# Minibinder design against a Nocardia resolvase/invertase-type protein

The target is a resolvase/invertase-type recombinase catalytic domain-containing protein from Nocardia.

Target sequence, possibly a single domain: MRRRPAAVGYLRRDVSGARQQWDEVLIRSLAQRFGYDLAKTVVFGAETEDVIGRLATVARRLETDAVIVPSTAHFGGDVPDELVQVCDVITVSPENTYARRASSPFADGA

Starting binder sequence: STYSTAVFFFYPRDVSRAELERRAEEKAAEVRRRVEAALRAEGVPPAERAVELRYRLGELGDRWQIRVYARLPNGRPVVLNN

Structure prediction before any mutation:
Amino acid sequence: MRRRPAAVGYLRRDVSGARQQWDEVLIRSLAQRFGYDLAKTVVFGAETEDVIGRLATVARRLETDAVIVPSTAHFGGDVPDELVQVCDVITVSPENTYARRASSPFADGA
Amino acid sequence: STYSTAVFFFYPRDVSRAELERRAEEKAAEVRRRVEAALRAEGVPPAERAVELRYRLGELGDRWQIRVYARLPNGRPVVLNN
């Protein structure tokens, strides 16, 4: 049984550009500050197909509580519904948490 | 789609549950004020400023965690930490 919540970092190489190493540091720093066990950071390129589906699959397989991402630009601007069905999505800049739909106390999310 | 956003607050585990609940109410009120002020500053109509708030208490490693969830009636995301 895991004592700490689990996280997976995510970024697109082409969105981070020259900032990629810095973005990876920021993801790890946020995970530490929030108390997550960061399993790994998944990095995809511009030509990777079905990034969101693949990320959701990784998150499910690892029983991930949160995906940590530098910004929503790595999703093309919006947080994918498919991903918030699986876990929390946390952006670094601006810092925000998009709550997992099933964990939402508002019951009627759709 | 409709989203709810969350703001996290952390406290040492030596804080009693009763005190944690008092702090959660305090933090929820603070979050409400911040969101409403931000929406007003953006010119959002009053009918669209009715933020819904709930909180949940949990354990996170060696700390207590308070999650304050916020949702707008129109489903727009709320960003609280710029």

All structures here are predicted, and every binding outcome is inferred from them rather than measured.

## The patch around target Phe106

The first step changes Ala70 to Val and Arg71 to Leu in the binder's third strand, giving a far poorer predicted binder than the start. Ala70 only grazes target Phe106, while Arg71 lies against that ring and forms a salt bridge with target Asp108. Leucine cannot pair with a charge, but the variant has no reliable placement, so the cause is uncertain.

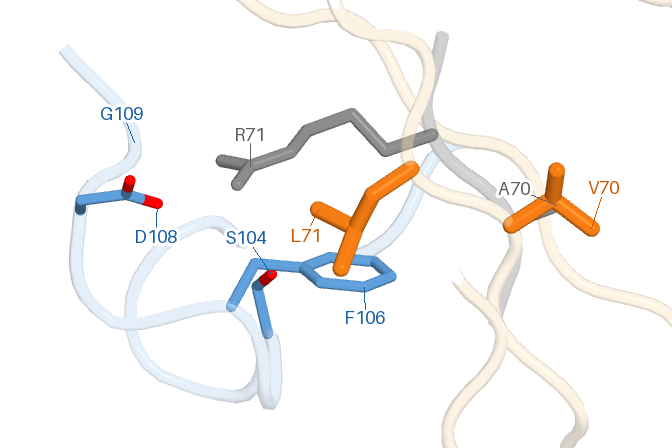
Arg71 to Leu and Ala70 to Val overlaid on the earlier pose, with old side chains gray, new ones orange and target residues, including Phe106 and Asp108, blue. In every panel, a dashed line is a polar contact in that particular model; the description keeps to bonds found in a majority of the models.

Tyr3 to Arg with Arg71 to Glu also makes a much poorer predicted binder. In the binder's N-terminal loop, Tyr3 touches target Val79 and Val84 and hydrogen-bonds to the former's backbone. Arginine would bring charge to these nonpolar residues, and Glu71 might repel target Asp108, though no dependable pose confirms either effect.

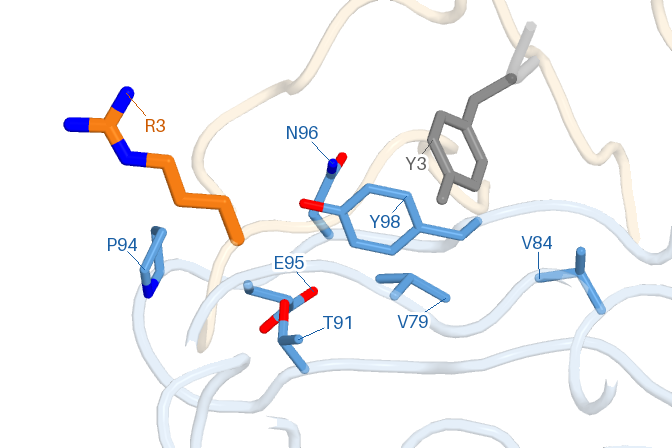
Tyr3 to Arg overlaid on the earlier pose, near target Val79 and Val84.

Phe10 to Ile and Glu52 to Arg produce a better predicted binder, which becomes the running best. On the first strand, Ile10 keeps little of phenylalanine's contact with target Phe34. On the second, Arg52 rests against target Phe106 as glutamate does. These contacts do not explain the gain.

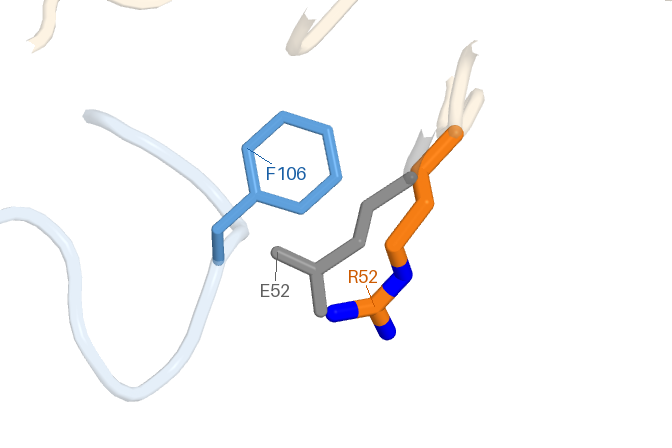
Glu52 to Arg beside target Phe106.

## The N-terminal loop and first strand

With Thr2 to Phe and Tyr3 to Asn, the design is a far poorer predicted binder than the running best. Thr2 hardly meets the target, but Tyr3 retains its hydrogen bond and lies against target Val79 and Tyr98. Asparagine is probably too short to do both, although the variant's placement is uncertain and Phe2 may share the blame.

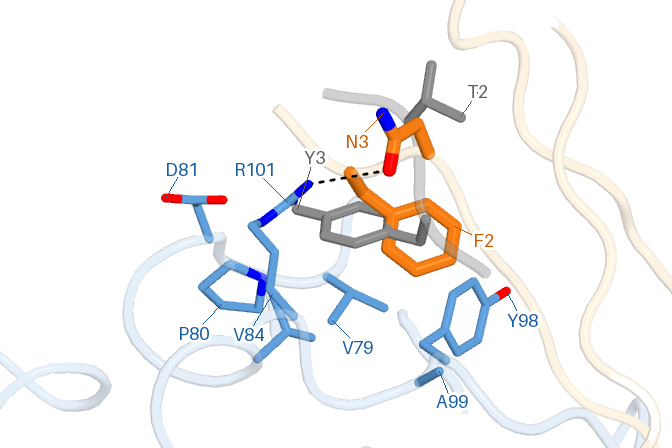
Tyr3 to Asn and Thr2 to Phe near target Val79, Tyr98 and Arg101.

Changing Phe8 to Tyr and Leu80 to His yields a much poorer predicted binder. Phe8 sits against target Phe34 and Tyr36, while Leu80, in the C-terminal loop, brushes target Glu95 and Asn96. Burying a hydroxyl among aromatic rings could be costly, but the new contacts cannot be modelled reliably.

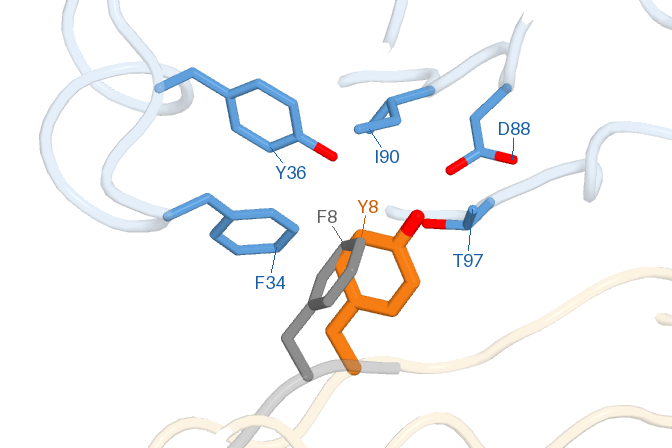
Phe8 to Tyr near target Phe34 and Tyr36.

Tyr3 to Phe plus Arg67 to Gln is a far poorer predicted binder too, with no trustworthy pose. Phenylalanine lacks the hydroxyl that bonds to the backbone of target Val79, and glutamine lacks the charge for the third strand's salt bridge to target Asp88. Either loss could matter.

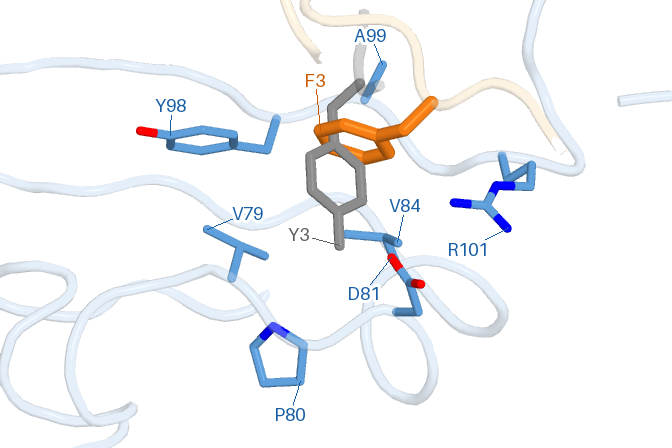
Tyr3 to Phe near target Val79 and Tyr98.

Ile10 to Phe and Gln65 to Arg give a far better predicted binder, and both are carried forward. The restored ring again lies against target Phe34, and Arg65 just reaches target Tyr36, where glutamine has no lasting contact. Binder Arg52 and Leu80 gain hydrogen bonds to target Ala110 and Asn96, respectively, while the Arg71 salt bridge and Tyr3's contact with target Tyr98 disappear. Aromatic packing may help, but neither substitution is tested alone.

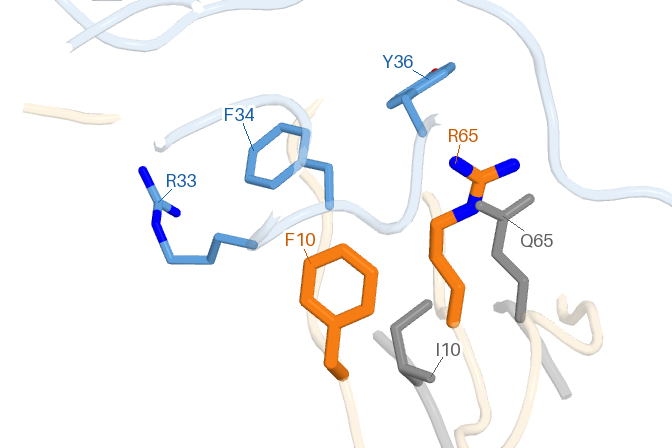
Ile10 to Phe and Gln65 to Arg near target Arg33, Phe34 and Tyr36.

The next step, Ala6 to Thr with Arg63 to Gln, leaves a much poorer predicted binder that cannot be placed reliably. Ala6 pairs backbone to backbone with target Thr97, and Arg63 hydrogen-bonds to the backbone of target Arg33. Branched threonine may crowd the strand pairing, and glutamine may lack arginine's reach.

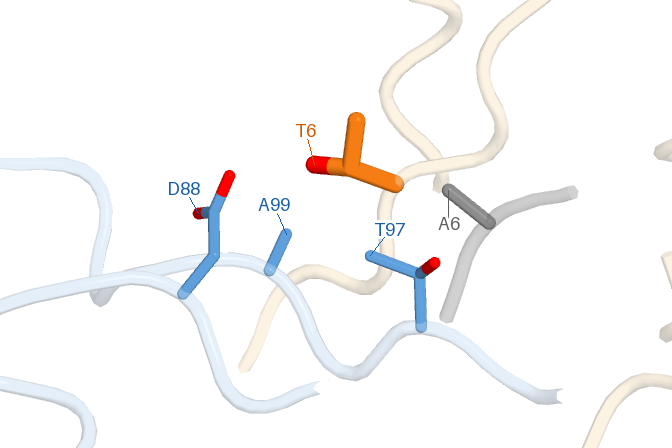
Ala6 to Thr near target Thr97 and Ala99.

## The terminal loops and second strand

Ser1 to Gln together with Val79 to Pro makes a far poorer predicted binder. Gln1, like serine, only skims target Asp81 and Arg101, whereas Pro79 gives up valine's contacts with target Pro94 and Asn96. Proline's constrained backbone may reshape the C-terminal loop. The Arg71 salt bridge returns, but Arg52 loses its hydrogen bond.

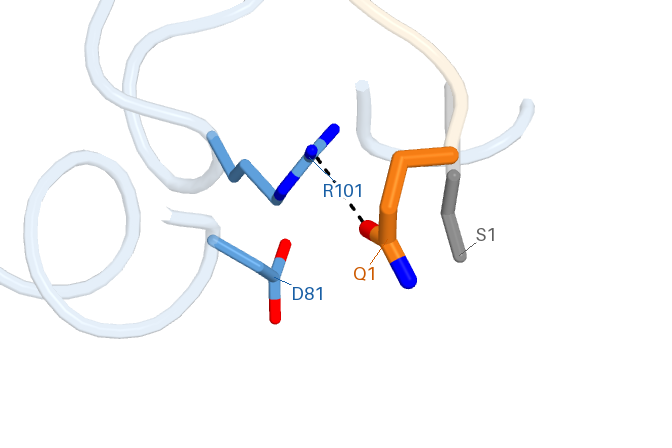
Ser1 to Gln beside target Asp81 and Arg101.

After Ser4 to Met and Val78 to Ser, the design is again a much poorer predicted binder. Met4 keeps the backbone pairing with target Ala99 and trades serine's hydrogen bond to target Ser104 for broader packing. Ser78 loses valine's backbone bond to target Asn96, and binder Pro77 leaves target Tyr98. A loosened C-terminal loop may outweigh the extra packing.

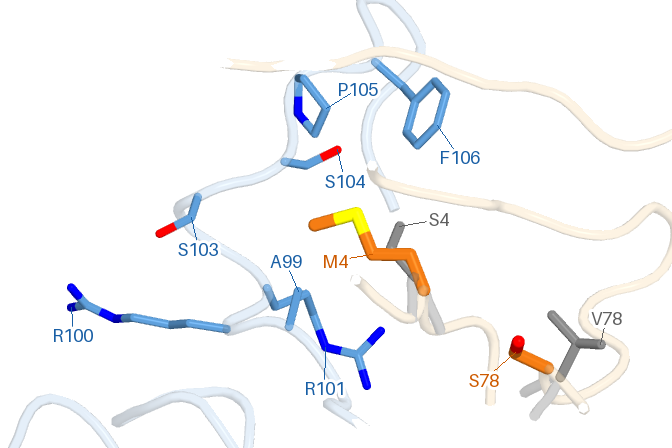
Ser4 to Met and Val78 to Ser, with target Ala99, Ser104 and Phe106.

Two second-strand substitutions, Arg52 to Ile and Leu53 to Tyr, result in a far poorer predicted binder of uncertain orientation. Arg52 rests on target Phe106 and bonds to the backbone of target Ala110, which an isoleucine side chain cannot do. Leu53 scarcely meets the target, so tyrosine there might instead disturb the binder's fold.

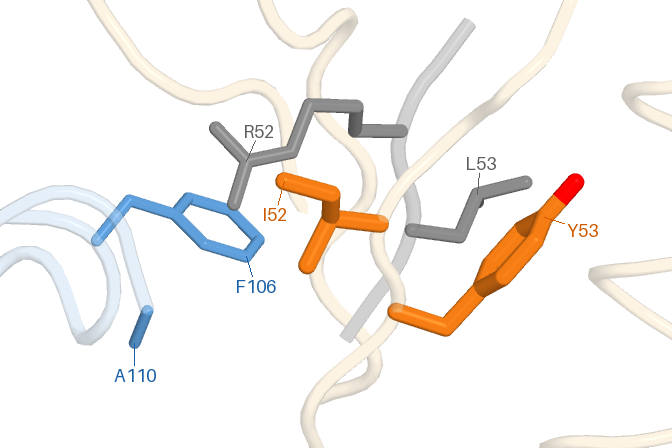
Arg52 to Ile and Leu53 to Tyr near target Phe106 and Ala110.

Leu53 to Ala with Arg63 to Met likewise gives a much poorer predicted binder, with no dependable pose. Methionine cannot donate arginine's hydrogen bond to the backbone of target Arg33. Since Leu53 only brushes target Phe106, shrinking it may matter more within the binder.

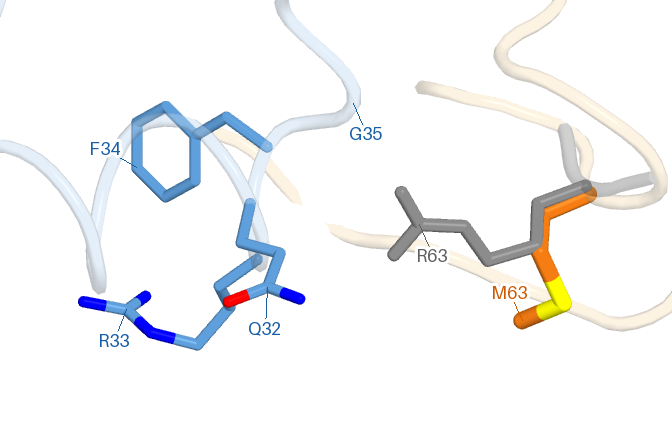
Arg63 to Met overlaid on the earlier pose, near target Arg33.

Combining Arg54 to Glu with Val79 to Ser produces a far poorer predicted binder. Arg54 lies across target Pro105 and Phe106, and binder Val79 against target Pro94 and Asn96. The smaller polar replacements probably cover these surfaces less well, though their positions are unresolved.

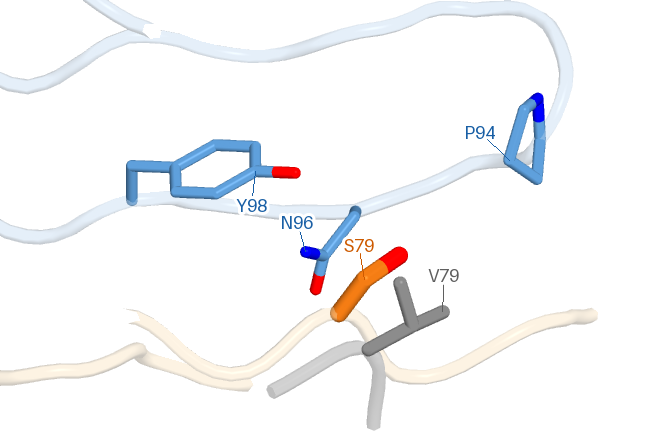
Val79 to Ser near target Pro94, Asn96 and Tyr98.

In the C-terminal loop, Pro77 to Trp and Asn82 to Ile make a much poorer predicted binder, lacking a reliable placement. Pro77 sits against target Tyr98, while Asn82 has no persistent partner. Tryptophan may be too bulky here, and it removes proline's restraint on the loop.

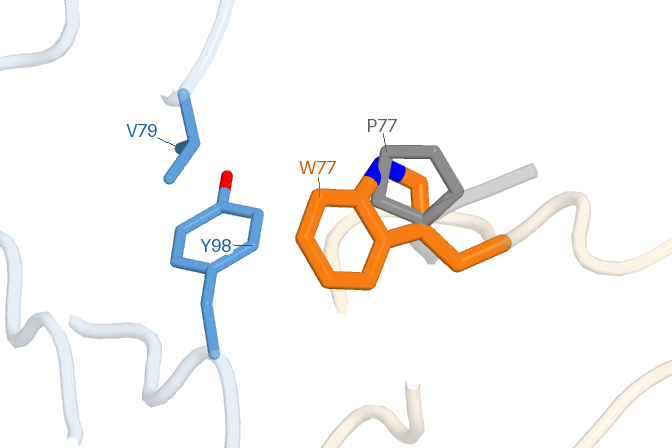
Pro77 to Trp near target Val79 and Tyr98.

Ser4 to Val with Val79 to Tyr is about as good a predicted binder as the running best, and is not kept. Val4 preserves the backbone pairing with target Ala99 but loses the bond to target Ser104. Tyr79 keeps valine's contacts and adds a hydrogen bond to target Tyr98, while binder Val78 loses its bond to target Asn96. Gains and losses may cancel.

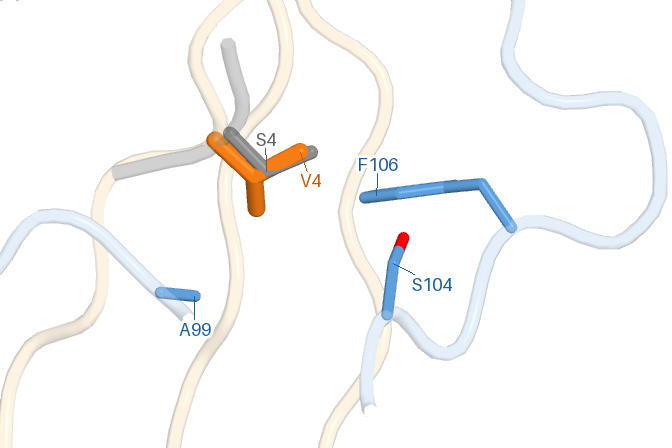
Ser4 to Val near target Ala99, Ser104 and Phe106.

Ser4 to Phe and Arg56 to Tyr yield a far poorer predicted binder. Ser4 fits among target Ala99, Ser104 and Phe106, and second-strand Arg56 leans on target Pro105. Two rigid rings may overcrowd this region, although no credible pose shows it.

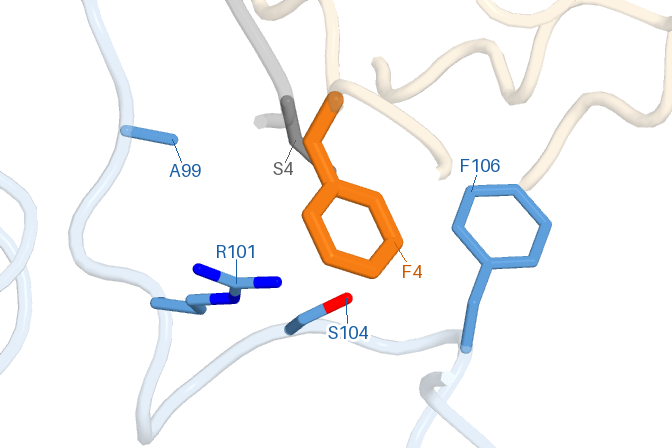
Ser4 to Phe near target Ala99, Ser104 and Phe106.

## The turn between strands and the chain ends

Gly61 to Asp with Arg65 to Met is a poorer predicted binder. In the turn after the second strand, glycine grazes target Arg2, and aspartate adds only faint contacts with target Met1 and Arg4, forming no salt bridge. Met65 loses arginine's light touch on target Tyr36. The turn may also benefit from glycine's flexibility.

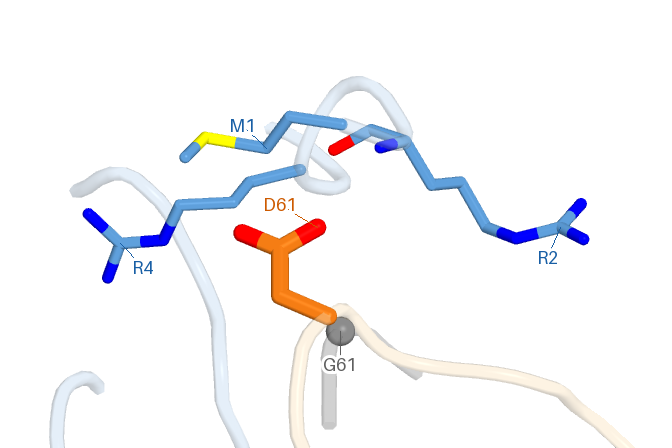
Gly61 to Asp near target Met1, Arg2 and Arg4.

Changing Arg54 to Gln and Asp62 to Gly gives a much poorer predicted binder whose pose is uncertain. As with glutamate earlier, a shorter residue replaces the arginine covering target Pro105 and Phe106. Asp62 has no lasting target contact, but glycine could loosen the turn.

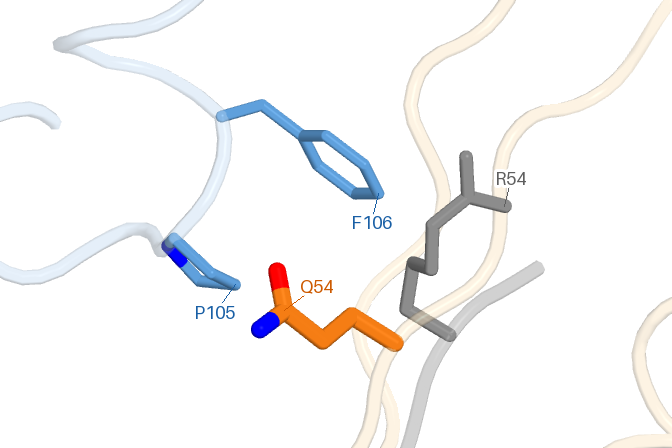
Arg54 to Gln beside target Pro105 and Phe106.

Ser1 to Gln and Asn82 to Gln make a better predicted binder, the new running best. Where serine barely reaches, Gln1 now rests against target Asp81 and hydrogen-bonds to target Arg101. Gln82 newly brushes target Pro94, and binder Asn81 bonds to the backbone of target Glu95, though Ser4 loses its bond to target Ser104. Gln1 makes only faint contacts when paired with Pro79, so its contribution seems to depend on context.

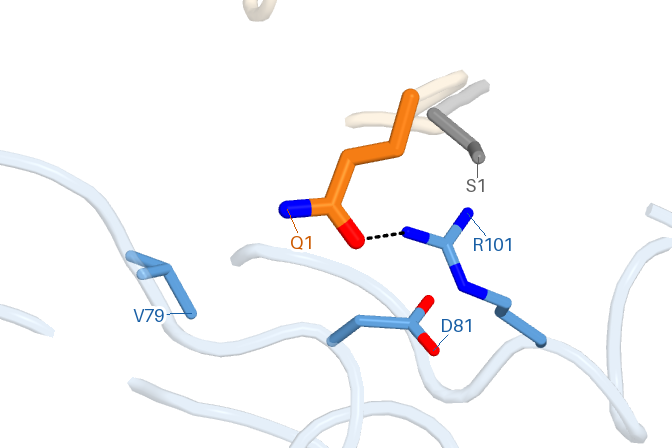
Ser1 to Gln near target Val79, Asp81 and Arg101.

## The whole interface

The overall best design carries Ser1 to Gln, Glu52 to Arg, Gln65 to Arg and Asn82 to Gln. It is a far better predicted binder than the start, with a confidently modelled interface.

Final sequence: QTYSTAVFFFYPRDVSRAELERRAEEKAAEVRRRVEAALRAEGVPPAERAVRLRYRLGELGDRWRIRVYARLPNGRPVVLNQ

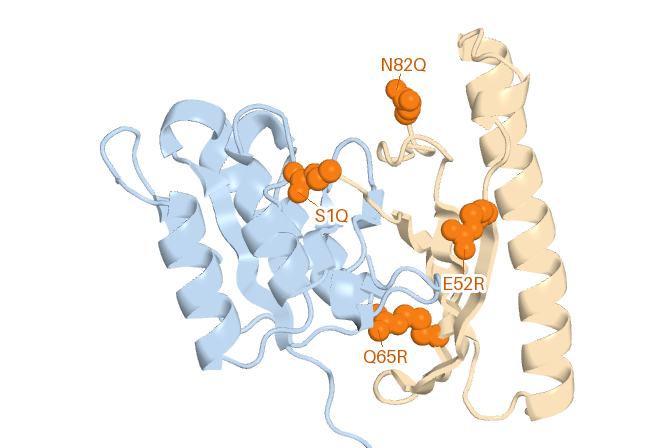
The final complex, with the target pale blue, the binder pale orange and side chains that differ from the start as orange spheres.

Because substitutions come in pairs, preferences at single positions are inferences. The predictions favor backbone pairing with target Ala99 and Thr97 through a small residue at binder position 4 and alanine at 6. Around it, they favor tyrosine at 3 to bond to target Val79, and phenylalanines at 8 and 10 against target Phe34.

On the binder's sheet, they favor long arginines at 52, 54, 56 and 71, which join Tyr69 over target Pro105 and Phe106. Arginines at 63, 65 and 67 supply polar contacts to target Arg33, Tyr36 and Asp88. Binder Pro77, Val78 and Val79 hold the C-terminal loop against target Pro94, Asn96 and Tyr98, and glutamines suit the chain ends.

The predictions argue against large side chains at binder positions 4 and 77, proline or serine at 79, replacing Tyr3, and trading the interface arginines for shorter or acidic residues.